# Edits to a minibinder against an RQC domain-containing protein

The target is an RQC domain-containing protein from Erysipelotrichia bacterium.

Target sequence: MNRQNKTFTFNSGYFKILHVVDNLNQNGDYPLPQGVYKILKGIVDEETKKYQDLETFGCLISYSSKKVSRYVTMLIRHEYLKKIYDPNTDDLYLQITPIGSRILNKYLKNRRSTFQKKNILKKKTIVHLSNE

Starting binder: GSEEAEELNELVESTYNSIVEAVEPLKEIDPEFYQSLIDAAESFLSEAKENTKDYEDGEDEGISKQAIKRQIINQADATADQKAELKSILLNQ

Here is the predicted structure of the unmutated complex.
């Protein structure tokens, strides 16, 4: 069966990859796929240490390099990410597309809408594990 | 390989148990937050077991209990303030 029209269904892994790329792009950083992988795994080095405080840092700790590569490829194939050629380094860097940004923002709004009630910020103290 | 998968899965299970034990008092204080944490931890454990099936050498390097704790808390269906406070309590500072 030689079908070129196949269903692409987002799962949280794809959204997390888009979110990492969007975070970096908004800071003027256009990463190679390996740089995205390091952020997703929470690997700290000279390139990633400035991103340690991002909520997305380490957000796909359990994903293999093969799975991340496959997911990035699918995001590029469906035009949620694009490659940008830099002639100075002769490399292809990742940028989120307008379509990718829209679907990411819709996903993030859906997470927020699950807390439609105003009591989300009502508690300050989580645990009274005091020395008893 | 299978050794790397076992090491990560053991680390995740150990971290799961640590979180369950640490947040047990929350069950009476804020049961909705408690349940969201348990659900996030179970989801993380399930995903780790599935994702490590194709691990290669070195894929478990650099992964710590604290990183796993942080991501379980981040995934919970809870407010940013609840997550920040729990991170302050449960993560080494």
């Amino acid at each position: 069966m030689n079908r070129q029209n196949k269903t692409f269904t987002f799962n949280s892994g794809y959204f997390k990859i888009l979110h990492v790329v969007d975070n970096l792009n908004q800071n003027g950083d256009y990463p190679l796929p390996q740089g995205v992988y390091k952020i997703l795994k929470g690997i700290v080095d000279e390139e990633t240490k400035k991103y340690q405080d991002l909520e997305t840092f380490g957000c796909l700790i359990s994903y293999s390099s093969k799975k991340v590569s496959r997911y990035v490829t699918m995001l590029i194939r469906h035009e949620y990410l694009k490659k940008i050629y830099d002639p100075n380094t002769d490399d292809l860097y990742l940028q989120i597309t307008p379509i990718g940004s829209r679907i990411l923002n819709k996903y993030l709004k859906n997470r927020r809408s699950t807390f439609q009630k105003k009591n989300i910020l009502k508690k300050k103290t989580i645990v009274h594990l005091s020395n008893e | 390989g299978s050794e790397e998968a076992e090491e990560l899965n053991e680390l995740v299970e150990s971290t799961y148990n640590s979180i369950v034990e640490a947040v047990e008092p929350l069950k009476e204080i804020d049961p909705e937050f408690y349940q969201s944490l348990i659900d996030a931890a179970e989801s993380f454990l399930s995903e780790a077991k599935e994702n490590t099936k194709d691990y290669e050498d070195g894929e478990d390097e650099g992964i710590s209990k604290q990183a796993i704790k942080r991501q379980i808390i981040n995934q919970a269906d809870a407010t940013a303030d609840q997550k920040a406070e729990l991170k302050s309590i449960l993560l080494n500072q």

Every structure and outcome here is a computed prediction, and no binding has been measured.

1. What happens when I63V shortens a hydrophobic side chain in a binder loop? The design comes out far ahead in the prediction and becomes the baseline. Ile63 rests against the target's Ile61, while Val63 keeps that contact and also meets the target's Lys41. The smaller branched side chain may let the loop settle more snugly. Elsewhere, binder Ile29 gains contact with target His128, and binder Glu59 loses its hydrogen bond to target Tyr37.

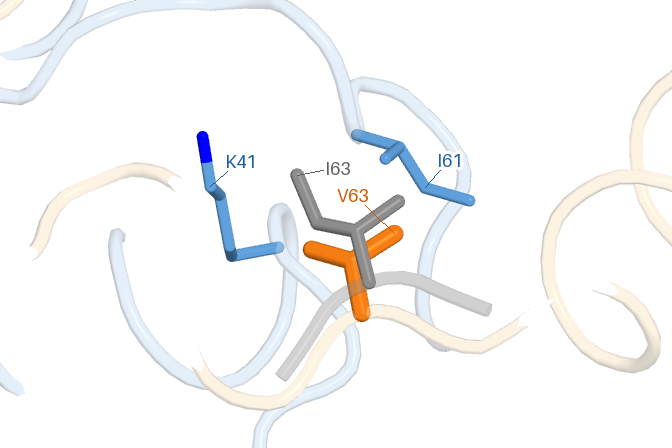
I63V beside target Lys41 and Ile61, with the old side chain gray, the new one orange and target residues blue. Only one of the repeated predictions is pictured each time, with dashes for its possible hydrogen bonds; the description keeps to bonds found in a majority of the models.

2. Does reversing a loop charge with D30K matter? The prediction is about level with the baseline, which stays. Neither aspartate nor lysine makes a lasting contact with the target, so the charge probably has little to act on.

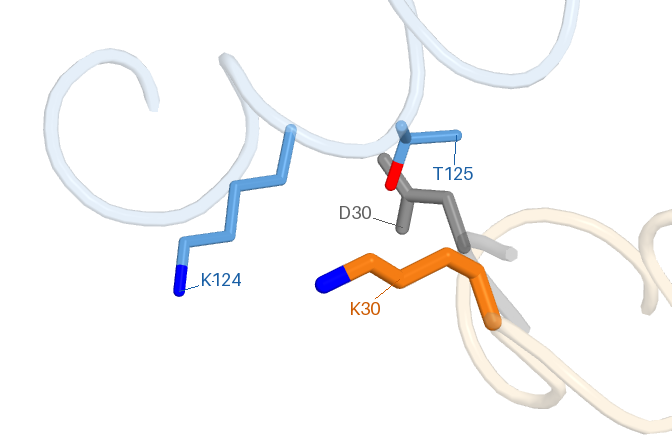
D30K with target Lys124 and Thr125.

3. How about another loop charge reversal, E59R? This design comes out behind in the prediction. Binder Glu59 lies against target Ser64 and hydrogen-bonds to the side chain and backbone of target Ser65, while its own backbone bonds to target Lys41. Arginine only grazes Ser65, and the binder shifts. A likely reason is that arginine cannot accept hydrogen bonds as a carboxylate does. New salt bridges elsewhere, to target Lys16 and Lys41, do not make up the difference.

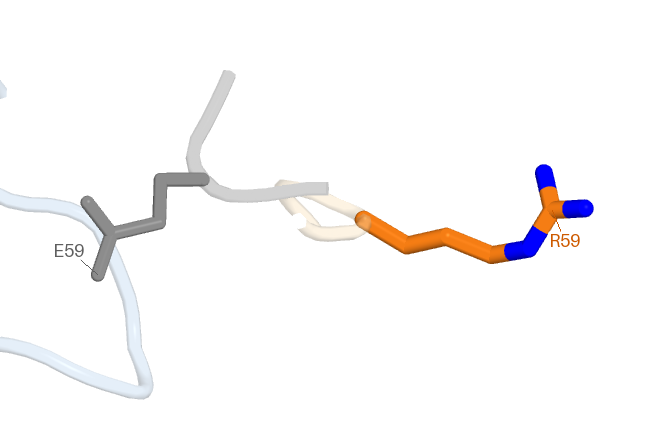
E59R, with the old binder laid onto the new pose.

4. What does F44V do in the binder's second helix? It puts the design far behind in the prediction. The ring of Phe44 leans on the target's Ile61, whereas valine has no steady partner on the target. Valine is still hydrophobic, but seems too short to cover that side chain.

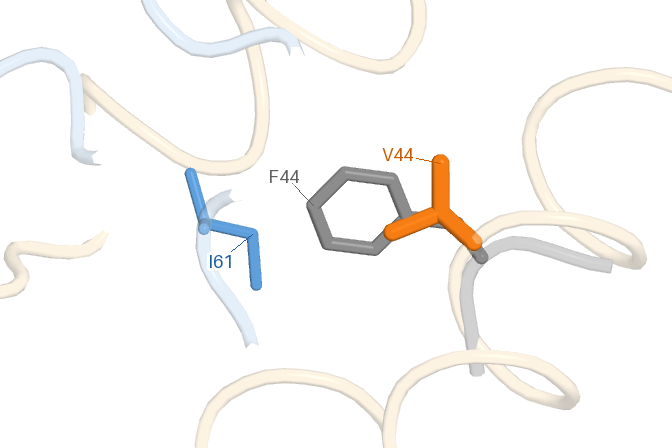
F44V with target Ile61.

5. Where does Q75R, in the third helix, leave the design? It ends up about even with the baseline. Binder Gln75 just brushes the target's Lys16, and arginine brings a like charge close to that lysine. Any repulsion appears mild, perhaps because both side chains are flexible.

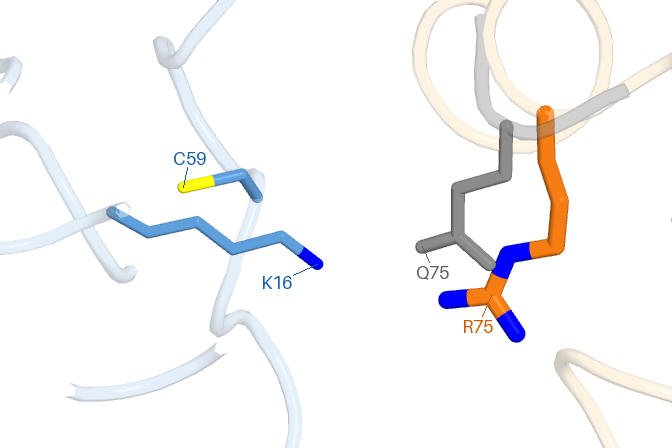
Q75R with target Lys16 and Cys59.

6. What follows from the loop edit D54T? The design falls behind in the prediction. Binder Asp54 hydrogen-bonds to the target's Ser64, and threonine holds no regular contact. Its hydroxyl could form such a bond in principle, but probably lacks the reach or geometry of the carboxylate.

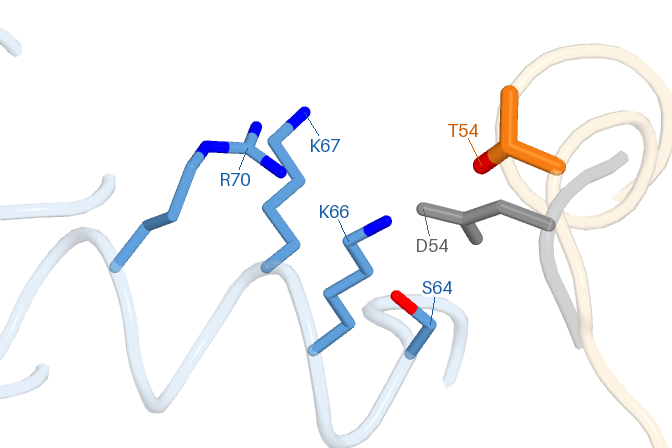
D54T with target Ser64, Lys66, Lys67 and Arg70.

7. How does the third helix respond to Q71D? In the prediction, this design comes out behind. Binder Gln71 hydrogen-bonds to the backbone of target Phe57 and lies across target Gly58, Cys59 and Ile61. Aspartate still touches Cys59 and Ile61 and bonds to the latter's backbone, but leaves Phe57 and Gly58. This target loop seems to suit a longer, neutral amide that can donate hydrogen bonds.

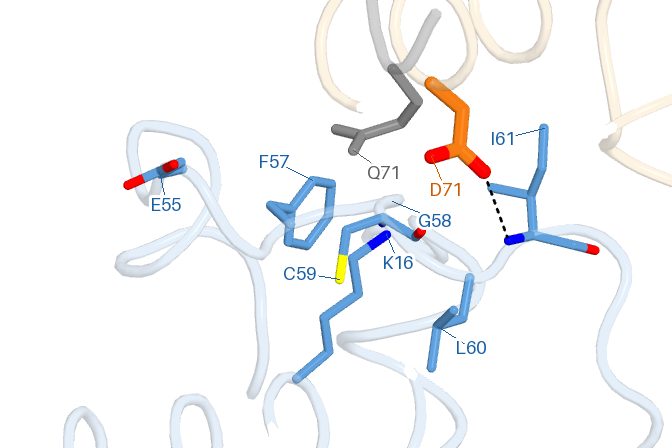
Q71D with target Phe57, Gly58, Cys59, Ile61 and their neighbors.

8. What if N74A trims a side chain on the same helix? The prediction hardly moves, and the baseline stands. Binder Asn74 has only a glancing contact with the target's Glu55, so alanine presumably gives up little by losing it.

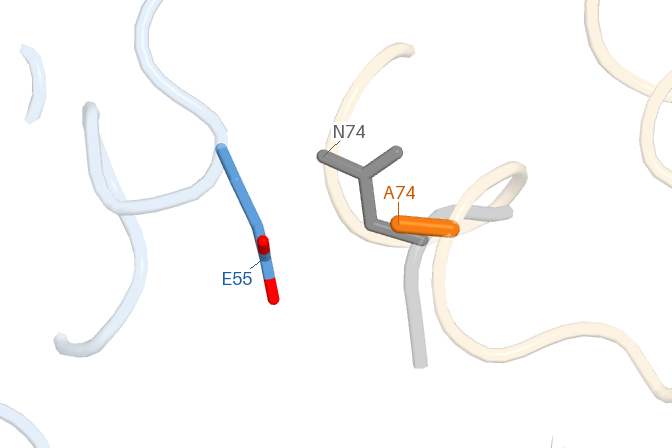
N74A with target Glu55.

9. Does an aromatic ring in the binder's loop, through E61F, change anything? The design comes out roughly level. Neither the binder's Glu61 nor its replacement engages the target steadily, so the added hydrophobic surface apparently goes unused.

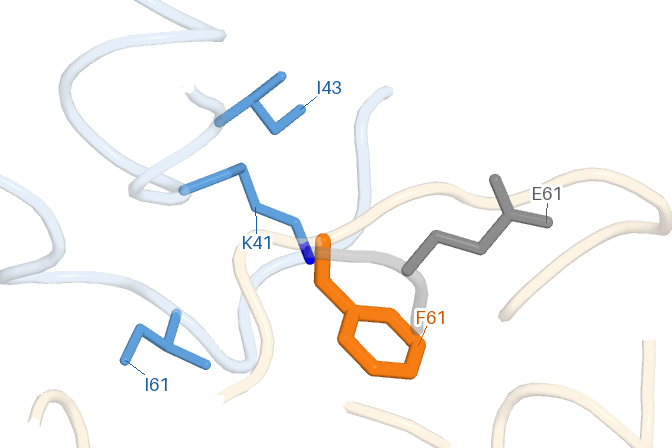
E61F with target Lys41, Ile43 and Ile61, the old binder laid onto the new pose.

10. What comes of P25K in the first helix? Design and baseline are about tied in the prediction. Binder Pro25 sits against the target's Leu129 and Glu132, and lysine keeps neither contact. Those contacts may contribute little, or changes elsewhere may offset their loss.

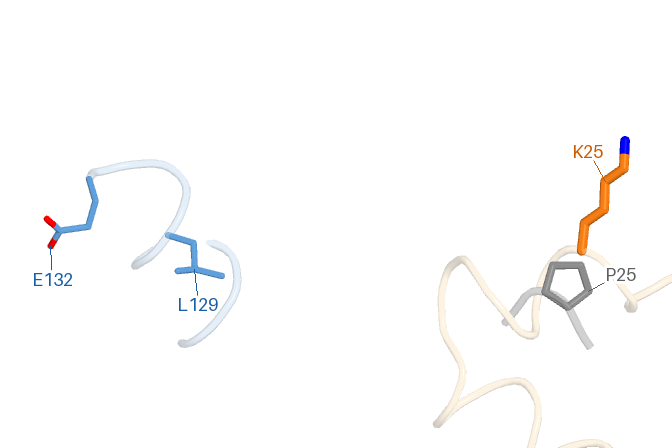
P25K with target Leu129 and Glu132.

11. And a lysine in the fourth helix, with Q82K? This design lands far behind in the prediction. Binder Gln82 merely skims the target's Ile126, yet with lysine the binder can no longer be placed reliably on the target. So faint a contact does not explain so large a change.

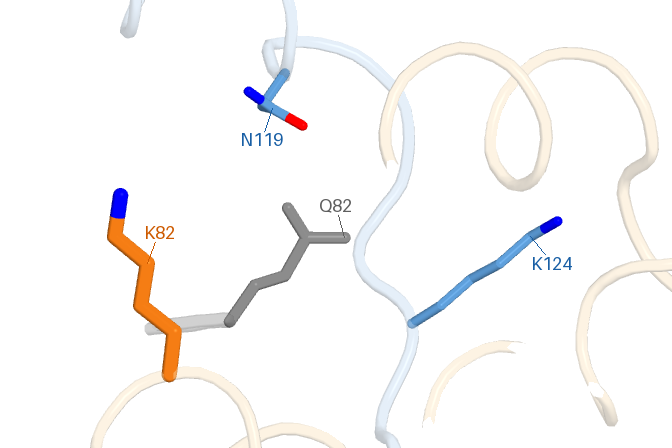
Q82K laid onto the earlier design's pose, with target Asn119 and Lys124.

12. How does the design fare with L8S in the first helix? It comes out far behind the baseline in the prediction. Binder Leu8 nestles against the target's Ser62, and the serine variant has no dependable binding arrangement. Losing the hydrophobic bulk may remove support at the interface or within the binder itself.

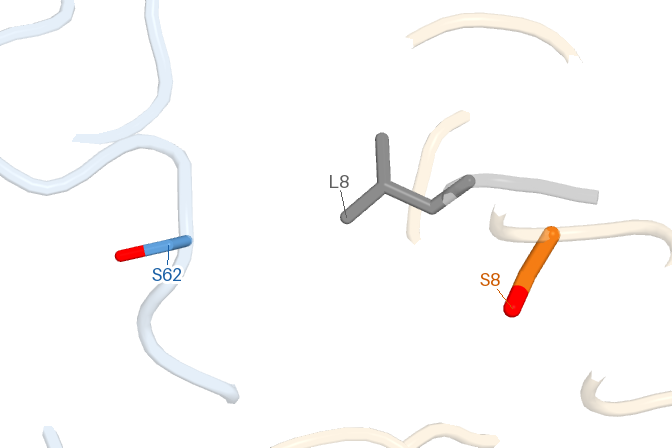
L8S with target Ser62.

13. What happens when A48E adds length and charge in the second helix? The prediction puts it behind. Binder Ala48 lightly touches the target's Ser62. Glutamate hydrogen-bonds to that serine and to the backbone of target Ile61, but the binder shifts, and its Asn51 loses hydrogen bonds to target Ser62 and Lys67. The larger side chain seems to make its contacts at a neighbor's expense.

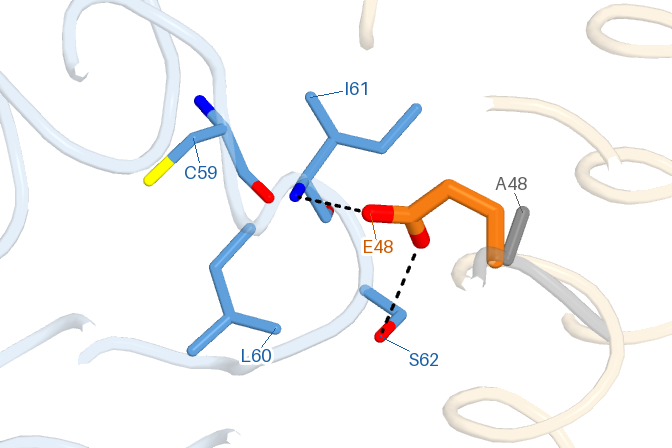
A48E with target Cys59, Leu60, Ile61 and Ser62, the old binder laid onto the new pose.

14. Back in the loop, what does D54L do? The design drops far behind in the prediction. Leucine's side chain cannot make the hydrogen bond from binder Asp54 to target Ser64, and the binder's placement becomes uncertain. Together with D54T, this suggests a preference for a carboxylate, which may also suit the positive charges of nearby target Lys66, Lys67 and Arg70.

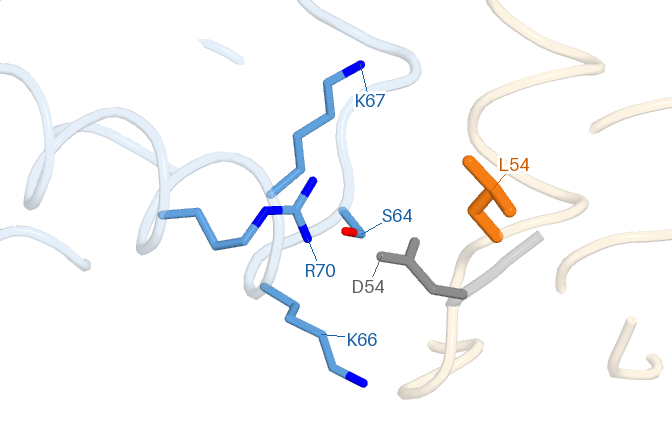
D54L laid onto the earlier design's pose, with target Ser64, Lys66, Lys67 and Arg70.

15. What about E59D, which shortens a loop side chain and keeps its charge? It comes out ahead in the prediction, and the baseline now carries I63V/E59D. Binder Asp59 retains glutamate's contacts with target Lys41, Ser64 and Ser65 and adds a hydrogen bond to target Tyr37. Binder Ile68 also meets target Ile61. Similar gains appear in designs that are level or behind, so they are not a full explanation. The shorter side chain may hold its carboxylate more steadily among these partners.

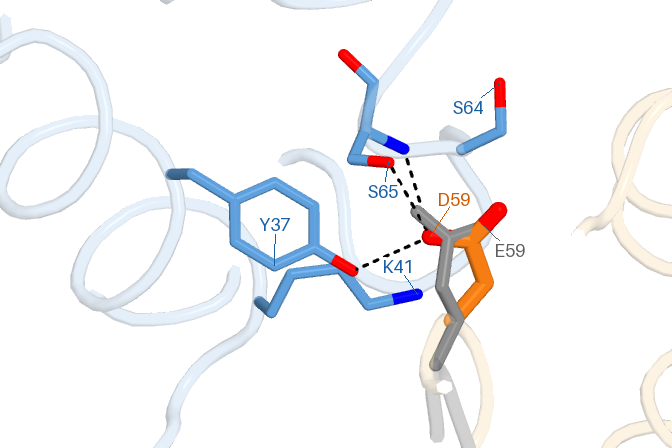
E59D with target Tyr37, Lys41, Ser64 and Ser65.

16. How does N74A behave on this baseline? Once again the prediction is about unchanged, and the edit is not kept. The faint contact with target Glu55 disappears, as do the hydrogen bonds from binder Arg70 to the backbone of target Leu54 and Phe57, apparently at little cost.

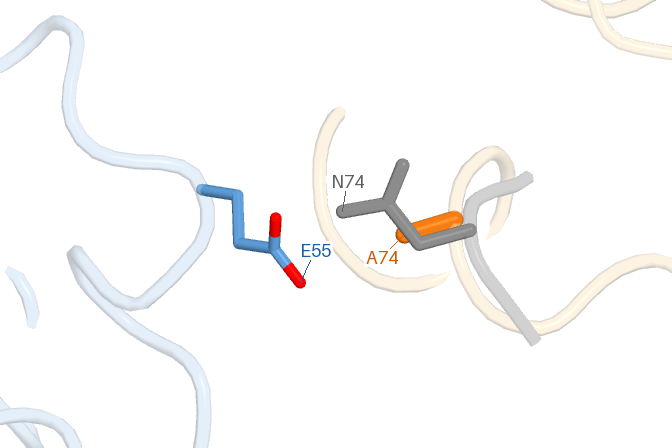
N74A beside target Glu55.

17. What does removing a methyl group from the first helix with A22G do? The design comes out on a par with the baseline, which is retained. Binder Ala22 scarcely reaches the target's Leu129, and glycine has no persistent contact, so the methyl probably adds little to the interface.

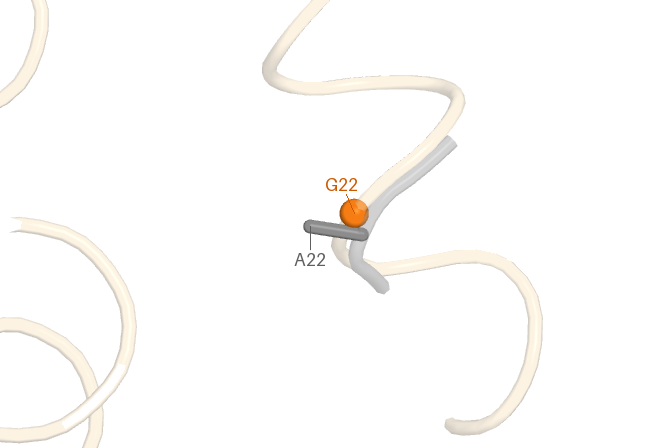
A close view of A22G.

The best design overall carries I63V/E59D. It comes out far ahead of the starting binder in the prediction, and its interface is modelled with confidence.

Final binder: GSEEAEELNELVESTYNSIVEAVEPLKEIDPEFYQSLIDAAESFLSEAKENTKDYEDGDDEGVSKQAIKRQIINQADATADQKAELKSILLNQ

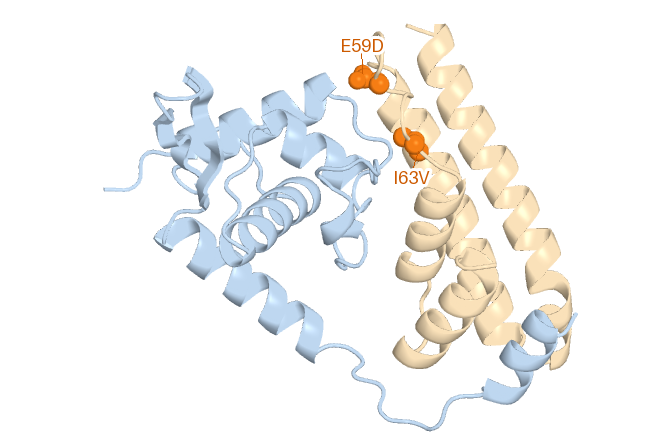
The final complex, with the target pale blue, the binder pale orange and the side chains changed by I63V/E59D as orange spheres.

So what does this target want from a binder? The predictions favor close hydrophobic cover around target Ile61, with a large ring at binder position 44 and valine over isoleucine at 63. Beside target Ser62, they favor keeping the binder's bulky Leu8 and small Ala48. Binder Asn51 and Tyr55 also hydrogen-bond here, although no edit tests them.

Around target Tyr37, Ser64 and Ser65, the predictions favor short carboxylates, with aspartate at binder positions 54 and 59. Along the backbone of target Phe57, they prefer binder Gln71 to aspartate. They also favor binder Gln82 over lysine, for reasons the contacts leave open.

The changes to avoid, on these predictions, are removing either carboxylate, shrinking binder Leu8 or Phe44, and placing a long charged side chain at binder position 48. The edits tried at binder positions 22, 25, 30, 61, 74 and 75 make little predicted difference.